Designing a small binder for a hemerythrin-like protein

This site asks a binder to cover exposed hydrophobic side chains while accommodating the charged and polar groups around them. It spans a helical surface and an adjoining loop on a hemerythrin-like metal-binding protein from Cellulosilyticum. Every structure and change in binding below is computed, not measured.

Target sequence: MKWKSSYAIGVEAIDKQHERLFDISERIEELFLLPGHMDKFDEIVEIIEELKAYVIYHFNEEQQLMEKIQYPKYFSHLVEHQDFIEKINDFDLHELDHAQQQQLRELVDFIMTWLVEHVLEKDKAFATYCREKNM

Starting binder, an 88-residue helical miniprotein: RRRRRRRIRRRIRRLARLFREAYGERIEWLEARGLSEEGVAELLALLTEEAIEERFERWMEEEGYDNEAAMADRMDDYFEAEIERARR

The two are predicted to dock like this:
Amino acid sequence: MKWKSSYAIGVEAIDKQHERLFDISERIEELFLLPGHMDKFDEIVEIIEELKAYVIYHFNEEQQLMEKIQYPKYFSHLVEHQDFIEKINDFDLHELDHAQQQQLRELVDFIMTWLVEHVLEKDKAFATYCREKNM
Amino acid sequence: RRRRRRRIRRRIRRLARLFREAYGERIEWLEARGLSEEGVAELLALLTEEAIEERFERWMEEEGYDNEAAMADRMDDYFEAEIERARR
């Protein structure tokens, strides 16, 4: 899934992290499109683990900022982030066999679709709150 | 039925603990929102674990919410509305 400038919320550090998530997802997508991607299964799993790790890092950064500025929707963000992390961790990538590459695609599509919806609805609301508080 | 209700109650207790940890013992956070000492005390009474659990349980009975994120969002909205009411 490709980054669009319309996804920017106006908080530079967070926007850079969002762009990084899209960059990682594009590397995965490029491997899926190559002829012989079945031979790249282990590489794809490694990059998906990188994506998952970066999601966790990104959520921690967001939550720290929201706590610092006493964001009224802080609790619902925490719960939303926890729910998502549990869902992506329910996939045991190391128990999939090489014929299950469609399941890897579905996971990446799930992650990126969720992130876009979260950014467009929840993170933009957060950025609006920051601007109203002159932050 | 009874097994499903036990699972739902465990989730409600978890949400209530998380909400109290996020907001419930931070009086400075509430005072920064412009409440008097009386307004803070009224809101703190709503933040007991039992009061929060009762609120989540009521919403599930009324609307069938079993999505933790949706219930958490509704709790934030409810609490914000109670803050505004207490300021008036």

Residues belong to the binder unless marked as the target's. Initially, helices 1 and 4 and F56 of helix 3 gather around target Y74, F75 and V79, with salt bridges at the edges. Each mutant is built on and compared with the current lead, beginning with this design.

Q: Do E25R and V40T weaken or strengthen binding to the target?

A: They strengthen it, by prediction, and this mutant becomes the current lead. Neither position 25 in helix 1 nor 40 in helix 2 holds a steady contact before or after, so contacts leave the gain unexplained. Swapping an acid for arginine near target E67 may improve the electrostatics.

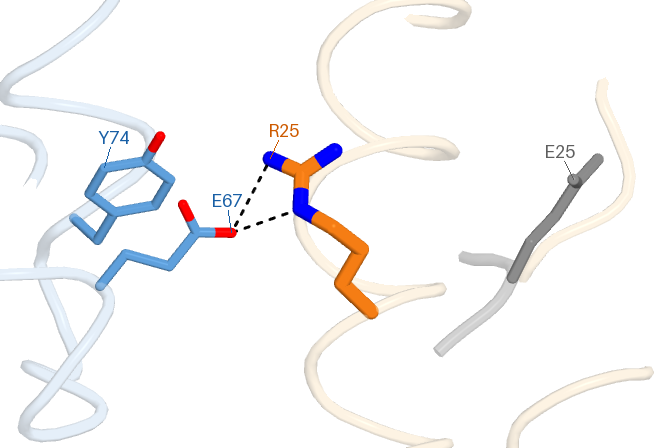
E25R near target E67 and Y74, with the old binder laid onto the new pose; the old side chain is gray, the new one orange and target residues blue. Dashes in these pictures mark polar contacts in a single prediction; only those that persist from model to model count as bonds in the text.

Q: Is binding impaired by R14E, R25I, R26K and A72G?

A: Yes, predicted binding is impaired. In helix 1, E14 forfeits arginine's salt bridge to target E86 and I25 makes no steady contact, although K26 gains a bridge to target E67. In helix 4, A72 fits against target F75, S76 and V79, which glycine only grazes. The lost bridge and missing methyl group are both plausible costs.

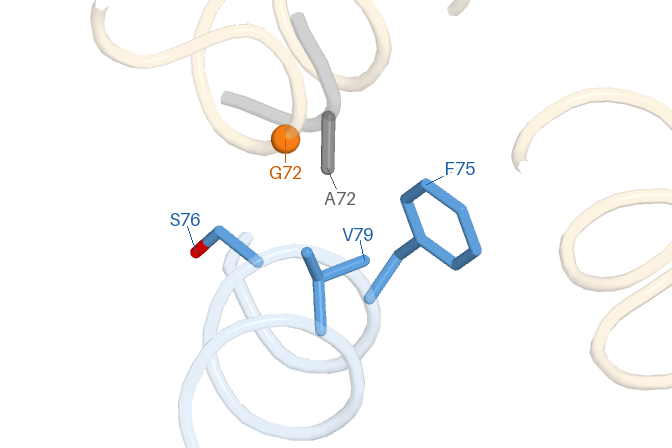
A72G beside target F75, S76 and V79.

Q: What verdict would you give L18I with R26A?

A: Very unfavourable; predicted binding falls sharply. No reliable complex emerges, so new contacts cannot be read. In helix 1, L18 rests on target F75, while R26 only brushes target Q70. Isoleucine's branch near the backbone may fit poorly, or arginine may matter more than its light contact suggests.

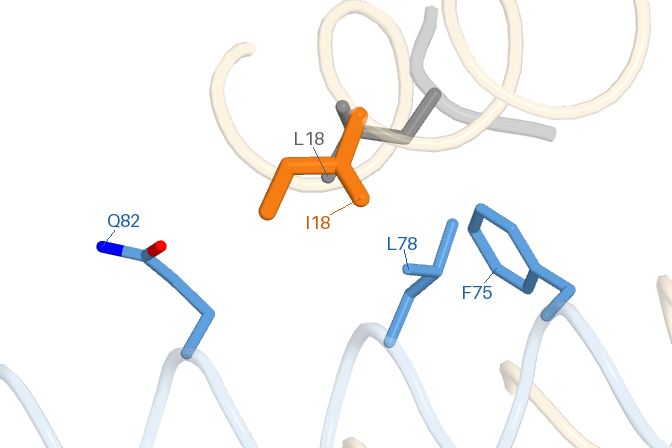
L18I with target F75, L78 and Q82.

Q: Do F19H and E68D weaken or strengthen binding?

A: They greatly weaken predicted binding, leaving the binder's placement uncertain. F19 in helix 1 lies against target F75, and histidine is a smaller, more polar partner for that ring. E68 in helix 4 sits near the like charge of target D83, and aspartate keeps that charge. Losing the phenylalanine seems the likelier cause.

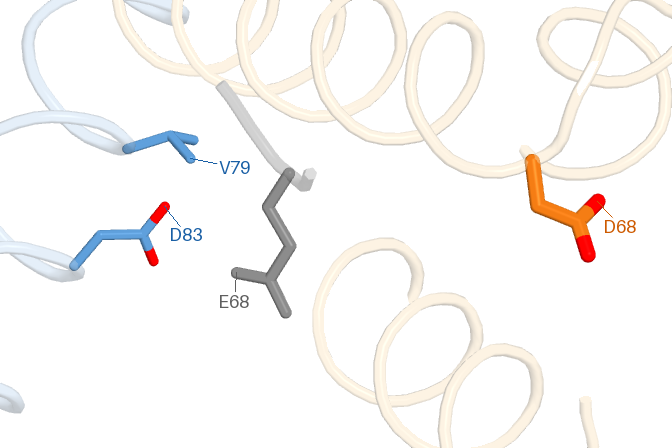
E68D near target V79 and D83, with the mutant laid onto the earlier design's pose.

Q: Is binding impaired by L15P, A22P, R26E and E80Y?

A: Yes, severely in the prediction, with no dependable binding position. In the current lead, L15 covers target V79, A22 meets target Y74, and E80 in helix 4 meets target P72. Prolines lack the backbone hydrogen a helix needs and probably disrupt helix 1, while R26E reverses a charge near acidic target E67.

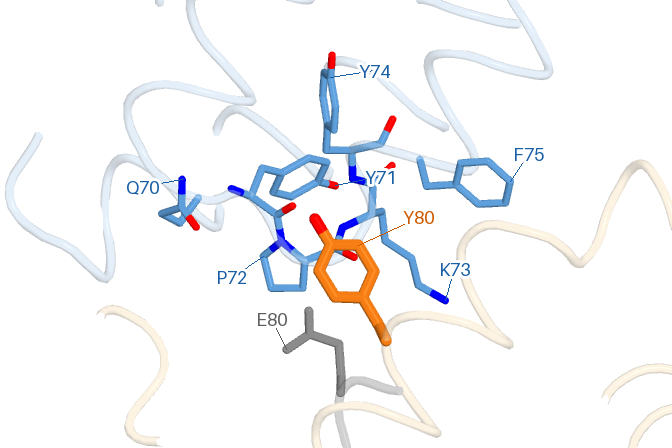
E80Y beside the target stretch from Q70 to F75, with the mutant laid onto the earlier design's pose.

Q: What verdict would you give R14Q with R26A?

A: Strongly unfavourable; modelled binding drops and the complex is again unresolved. Glutamine cannot reproduce R14's salt bridge to target E86, and helix 1 loses positive charge at both positions. R26A's recurrence casts suspicion on it without isolating it.

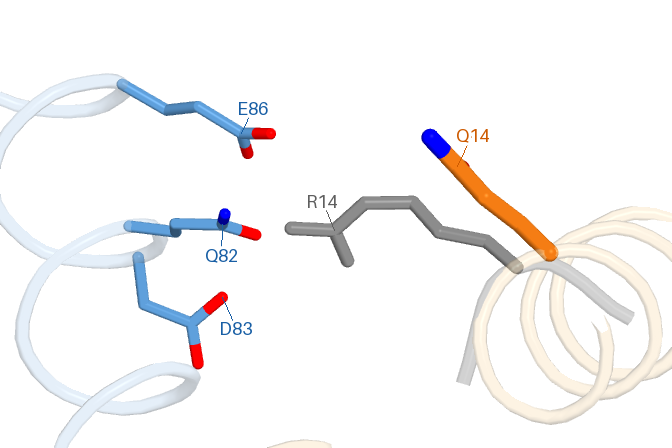
R14Q near target Q82, D83 and E86, with the mutant laid onto the earlier design's pose.

Q: Do R14M, D73S, D76N and D77N weaken or strengthen binding?

A: They are predicted to weaken it. M14 lies against target Q82, and R11 takes over the bridge to target E86. In helix 4, D73 and D77 both lose their salt bridges to target K73. N76 keeps aspartate's hydrogen bonds to target S76 but not its packing against target K73 and F75. Neutralising this acidic cluster probably spoils the match to the lysine.

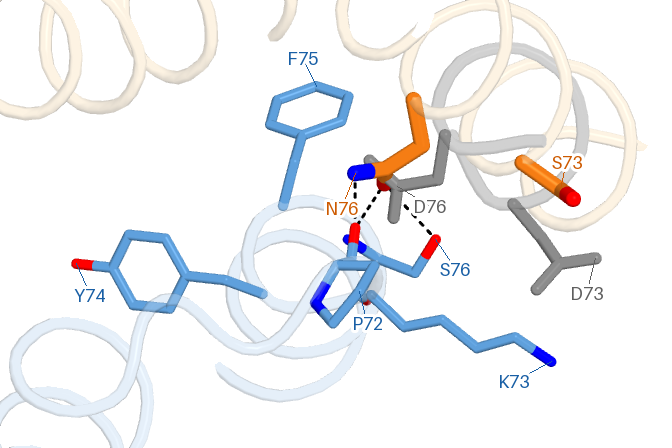
D76N and D73S facing the target stretch from P72 to S76.

Q: Is binding impaired by W29A, A51R, D76E and E82Q?

A: No, predicted binding is preserved, and the current lead stays. E76 keeps the hydrogen bonds to target S76 and adds bonds to the backbone of target Y74 and F75, so a longer acid can fit. W29A in helix 1 gives up most contact with target Q70. Positions 51 in helix 3 and 82 in helix 4 make no steady contact either way.

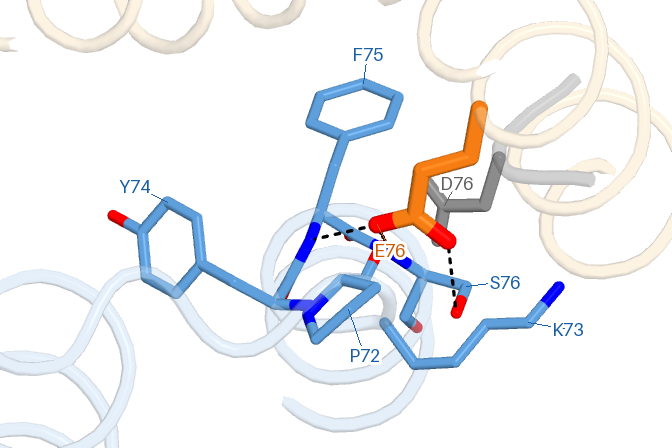
D76E beside the target stretch from P72 to S76.

Q: What verdict would you give W29Y, D73H, D76E and E80D?

A: Neutral; computed binding is flat, so none is kept. Y29 still meets target Q70, H73 trades the salt bridge for packing against target K73, and the shorter D80 scarcely reaches target P72. E76 again bonds to target S76, and R11 replaces R14 at target E86. The bridge from D73 appears dispensable in this setting.

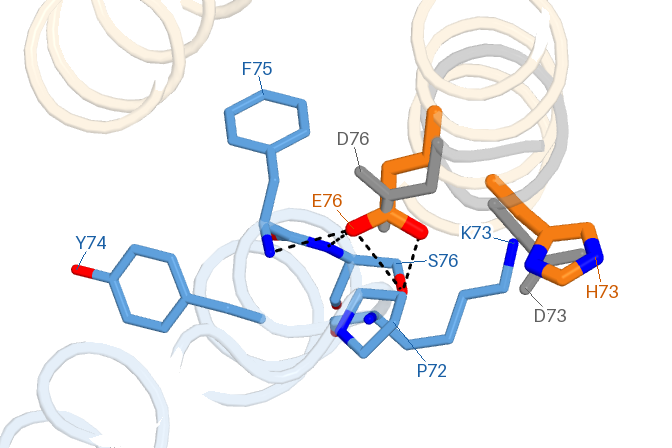
D76E and D73H facing the target stretch from P72 to S76.

Q: Do R26M and D76E weaken or strengthen binding?

A: They weaken it drastically in the prediction, and no trustworthy complex forms. Since D76E has been tolerated in other combinations, R26M is the stronger suspect. Methionine offers length without charge, which suggests that positive charge matters here, though R26's faint contact with target Q70 does not explain why.

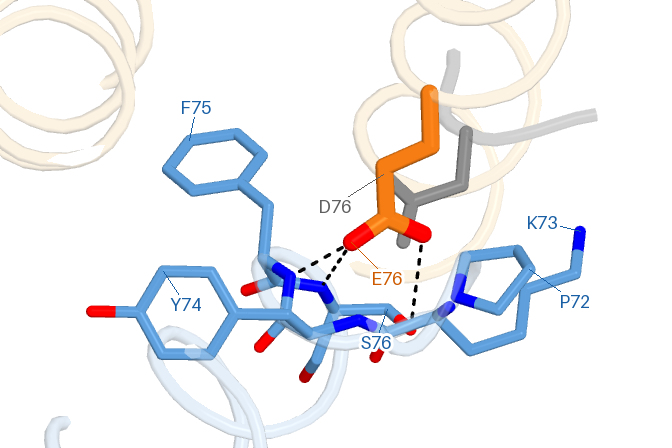
D76E with target P72, K73, Y74, F75 and S76.

Q: Is binding impaired by R14Y, L18K, D73R and D76G?

A: Yes, it is expected to suffer. Y14 leans on target Q82, leaving target E86 to R11, and K18 has little of leucine's contact with target F75. R73 bridges to target E80 but approaches the like charge of target K122. G76 abandons aspartate's packing and hydrogen bonds, and D77 loses target K73. The new bridges apparently cannot compensate.

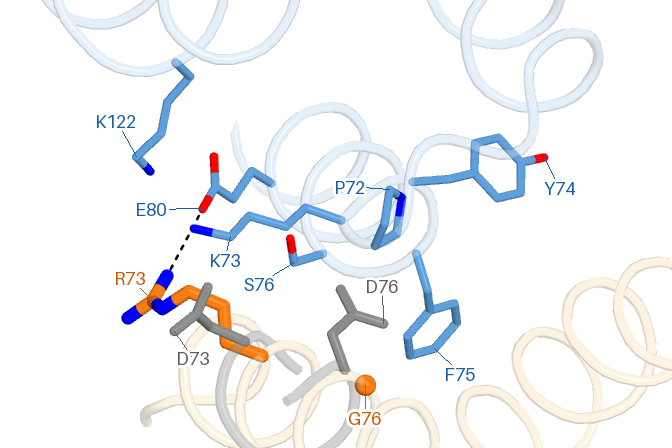
D76G and D73R with target P72 through S76, E80 and K122.

Q: What verdict would you give A22Q with R25W?

A: Unfavourable; predicted binding goes down. Q22 still touches target Y74, and W25 gains contact with target E67, so lost contacts are not the explanation. A polar amide may suit the aromatic ring poorly, or removing positive charge near the glutamate may hurt.

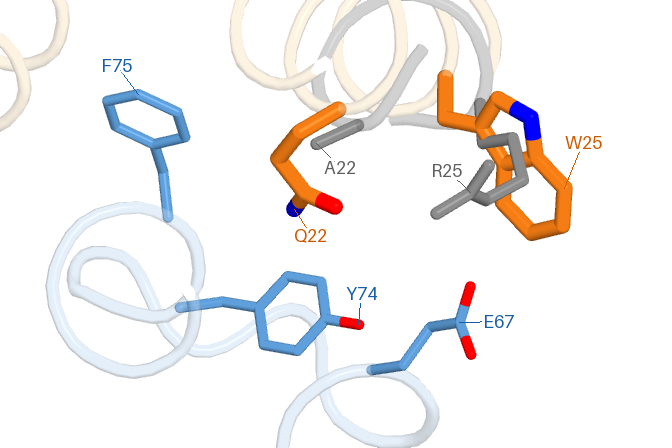
A22Q and R25W near target E67, Y74 and F75.

Q: Do Y23M, R33Q, E61R and E68A weaken or strengthen binding?

A: They strengthen predicted binding, and this mutant becomes the current lead. E68A removes the like charge beside target D83, which now forms a salt bridge with R11, a plausible source of the gain. It comes even though M23 in helix 1 loses tyrosine's contact with target F75 and hydrogen bond to the target P72 backbone, and L15 slips off target V79. Positions 33 and 61, in helices 1 and 3, have no steady contacts before or after.

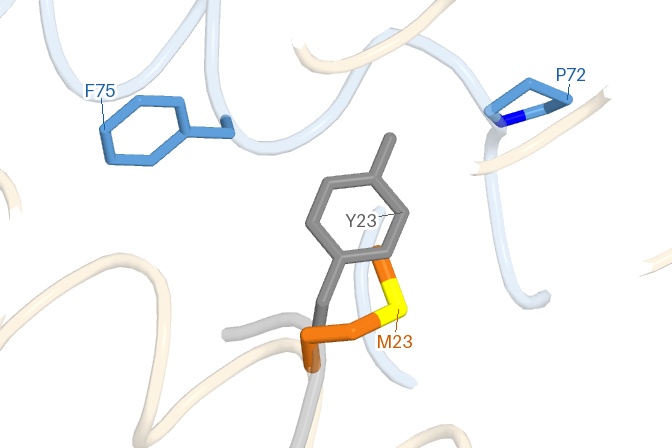
Y23M near target P72 and F75.

Q: Is binding impaired by L18W, A68L, A72G and D76M?

A: Yes, heavily, according to the prediction. W18 keeps leucine's contact with target L78, and L68 only skims target V79. G72 again loosens the fit against target F75, S76 and V79. M76 touches target P72 and F75 but cannot make aspartate's hydrogen bonds to target S76, and D77's salt bridge disappears. Added hydrophobic bulk seems a poor substitute for these specific contacts.

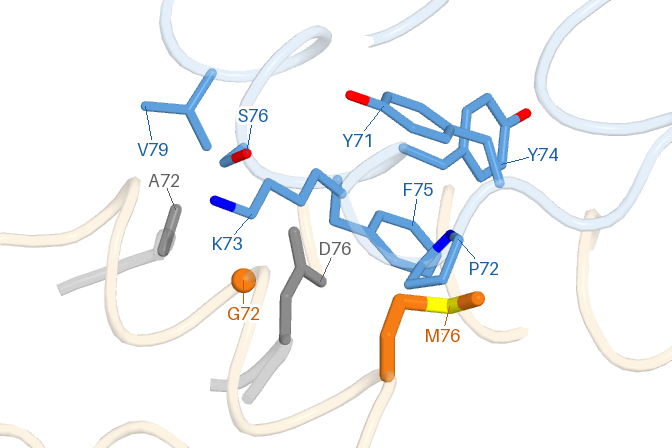
D76M and A72G with target Y71 through S76 and V79.

Q: What verdict would you give A22V, W29A, R55Q and E82Q?

A: Favourable; predicted binding goes up, and this mutant becomes the current lead. V22 offers target Y74 more nonpolar surface than alanine. A29 largely releases target Q70, which R26 now lies against, while L15 and L18 regain target V79 and F75. Q55 in helix 3 and Q82 make no steady contacts. W29A and E82Q appeared in a neutral mutant, so valine is a likely, though unproven, contributor.

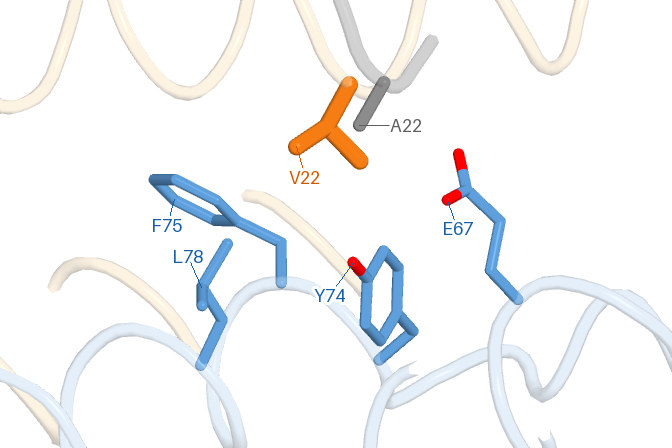
A22V among target E67, Y74, F75 and L78.

Q: Do A29G and A69F weaken or strengthen binding?

A: Neither; modelled binding is steady, and the current lead stays. G29 grazes target Q70 as alanine does. In helix 4, F69 extends alanine's contact with target E80 to target S76 and K122, but F56 leaves target F75. Extra contact at the polar rim may be offset by that central loss.

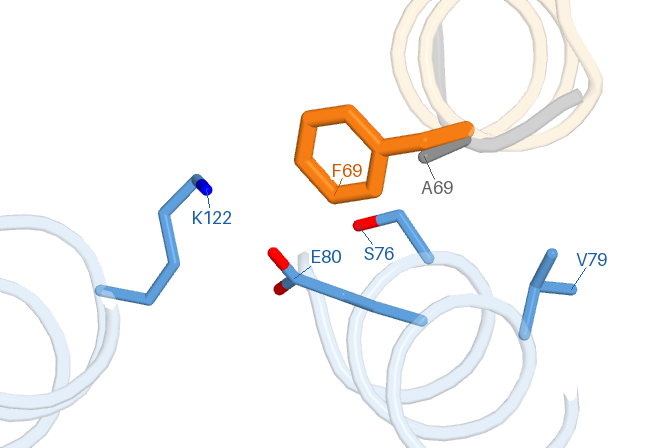
A69F with target S76, V79, E80 and K122.

Q: Is binding impaired by R11K, A29R, A72R and D76N?

A: Yes, predicted binding declines. K11 in helix 1 loses the bridge to target D83, while R29 gains a hydrogen bond to the target E67 backbone. R72 keeps alanine's contacts and bridges to target E80, but nears positive target K122. N76 retains its hydrogen bonds, yet D73 loses its bridge to target K73 and F56 leaves target F75. Bulk at 72 and lost charge pairs could each contribute.

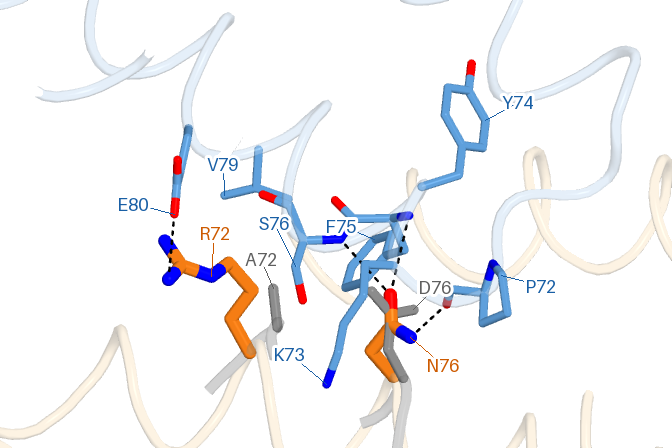
D76N and A72R with target P72 through S76, V79 and E80.

The best design overall carries A22V, Y23M, E25R, W29A, R33Q, V40T, R55Q, E61R, E68A and E82Q. It is predicted to bind far better than the start, with a confidently modelled interface.

Final sequence: RRRRRRRIRRRIRRLARLFREVMGRRIEALEAQGLSEEGTAELLALLTEEAIEEQFERWMREEGYDNAAAMADRMDDYFEAQIERARR

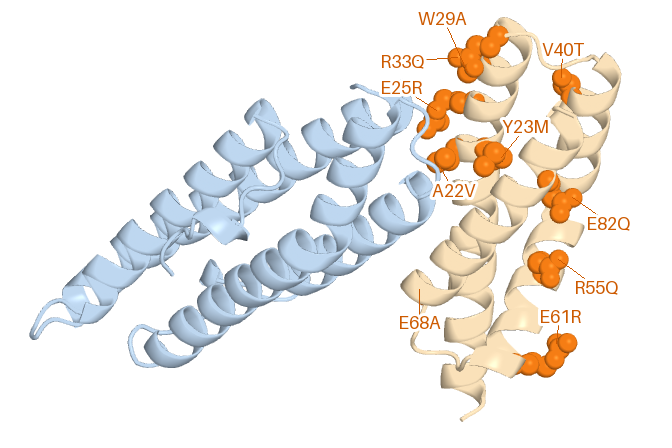
The whole final complex, with the target pale blue, the binder pale orange and side chains that differ from the start as orange spheres.

What this target wants is inferred from mutations made in groups. The predictions favour a hydrophobic centre, with L18, F19, F56 and the small A72 around target F75, L15 on target V79, and a compact nonpolar residue such as V22 on target Y74. They favour an acid at 76, hydrogen-bonded to target S76, with D73 and D77 pairing with target K73.

Along helix 1 they favour arginines. In the final model R11, R14 and R25 bridge to target D83, E86 and E67 respectively, and R26 rests against target Q70, which Q33 hydrogen-bonds. Every mutant replacing R26 fares worse, and far worse when its positive charge goes. Position 29 tolerates both small and aromatic side chains.

The predictions argue against an acid at 68 beside target D83, prolines within helix 1, polar replacements in the hydrophobic centre, glycine or arginine at 72, and an uncharged residue at 76.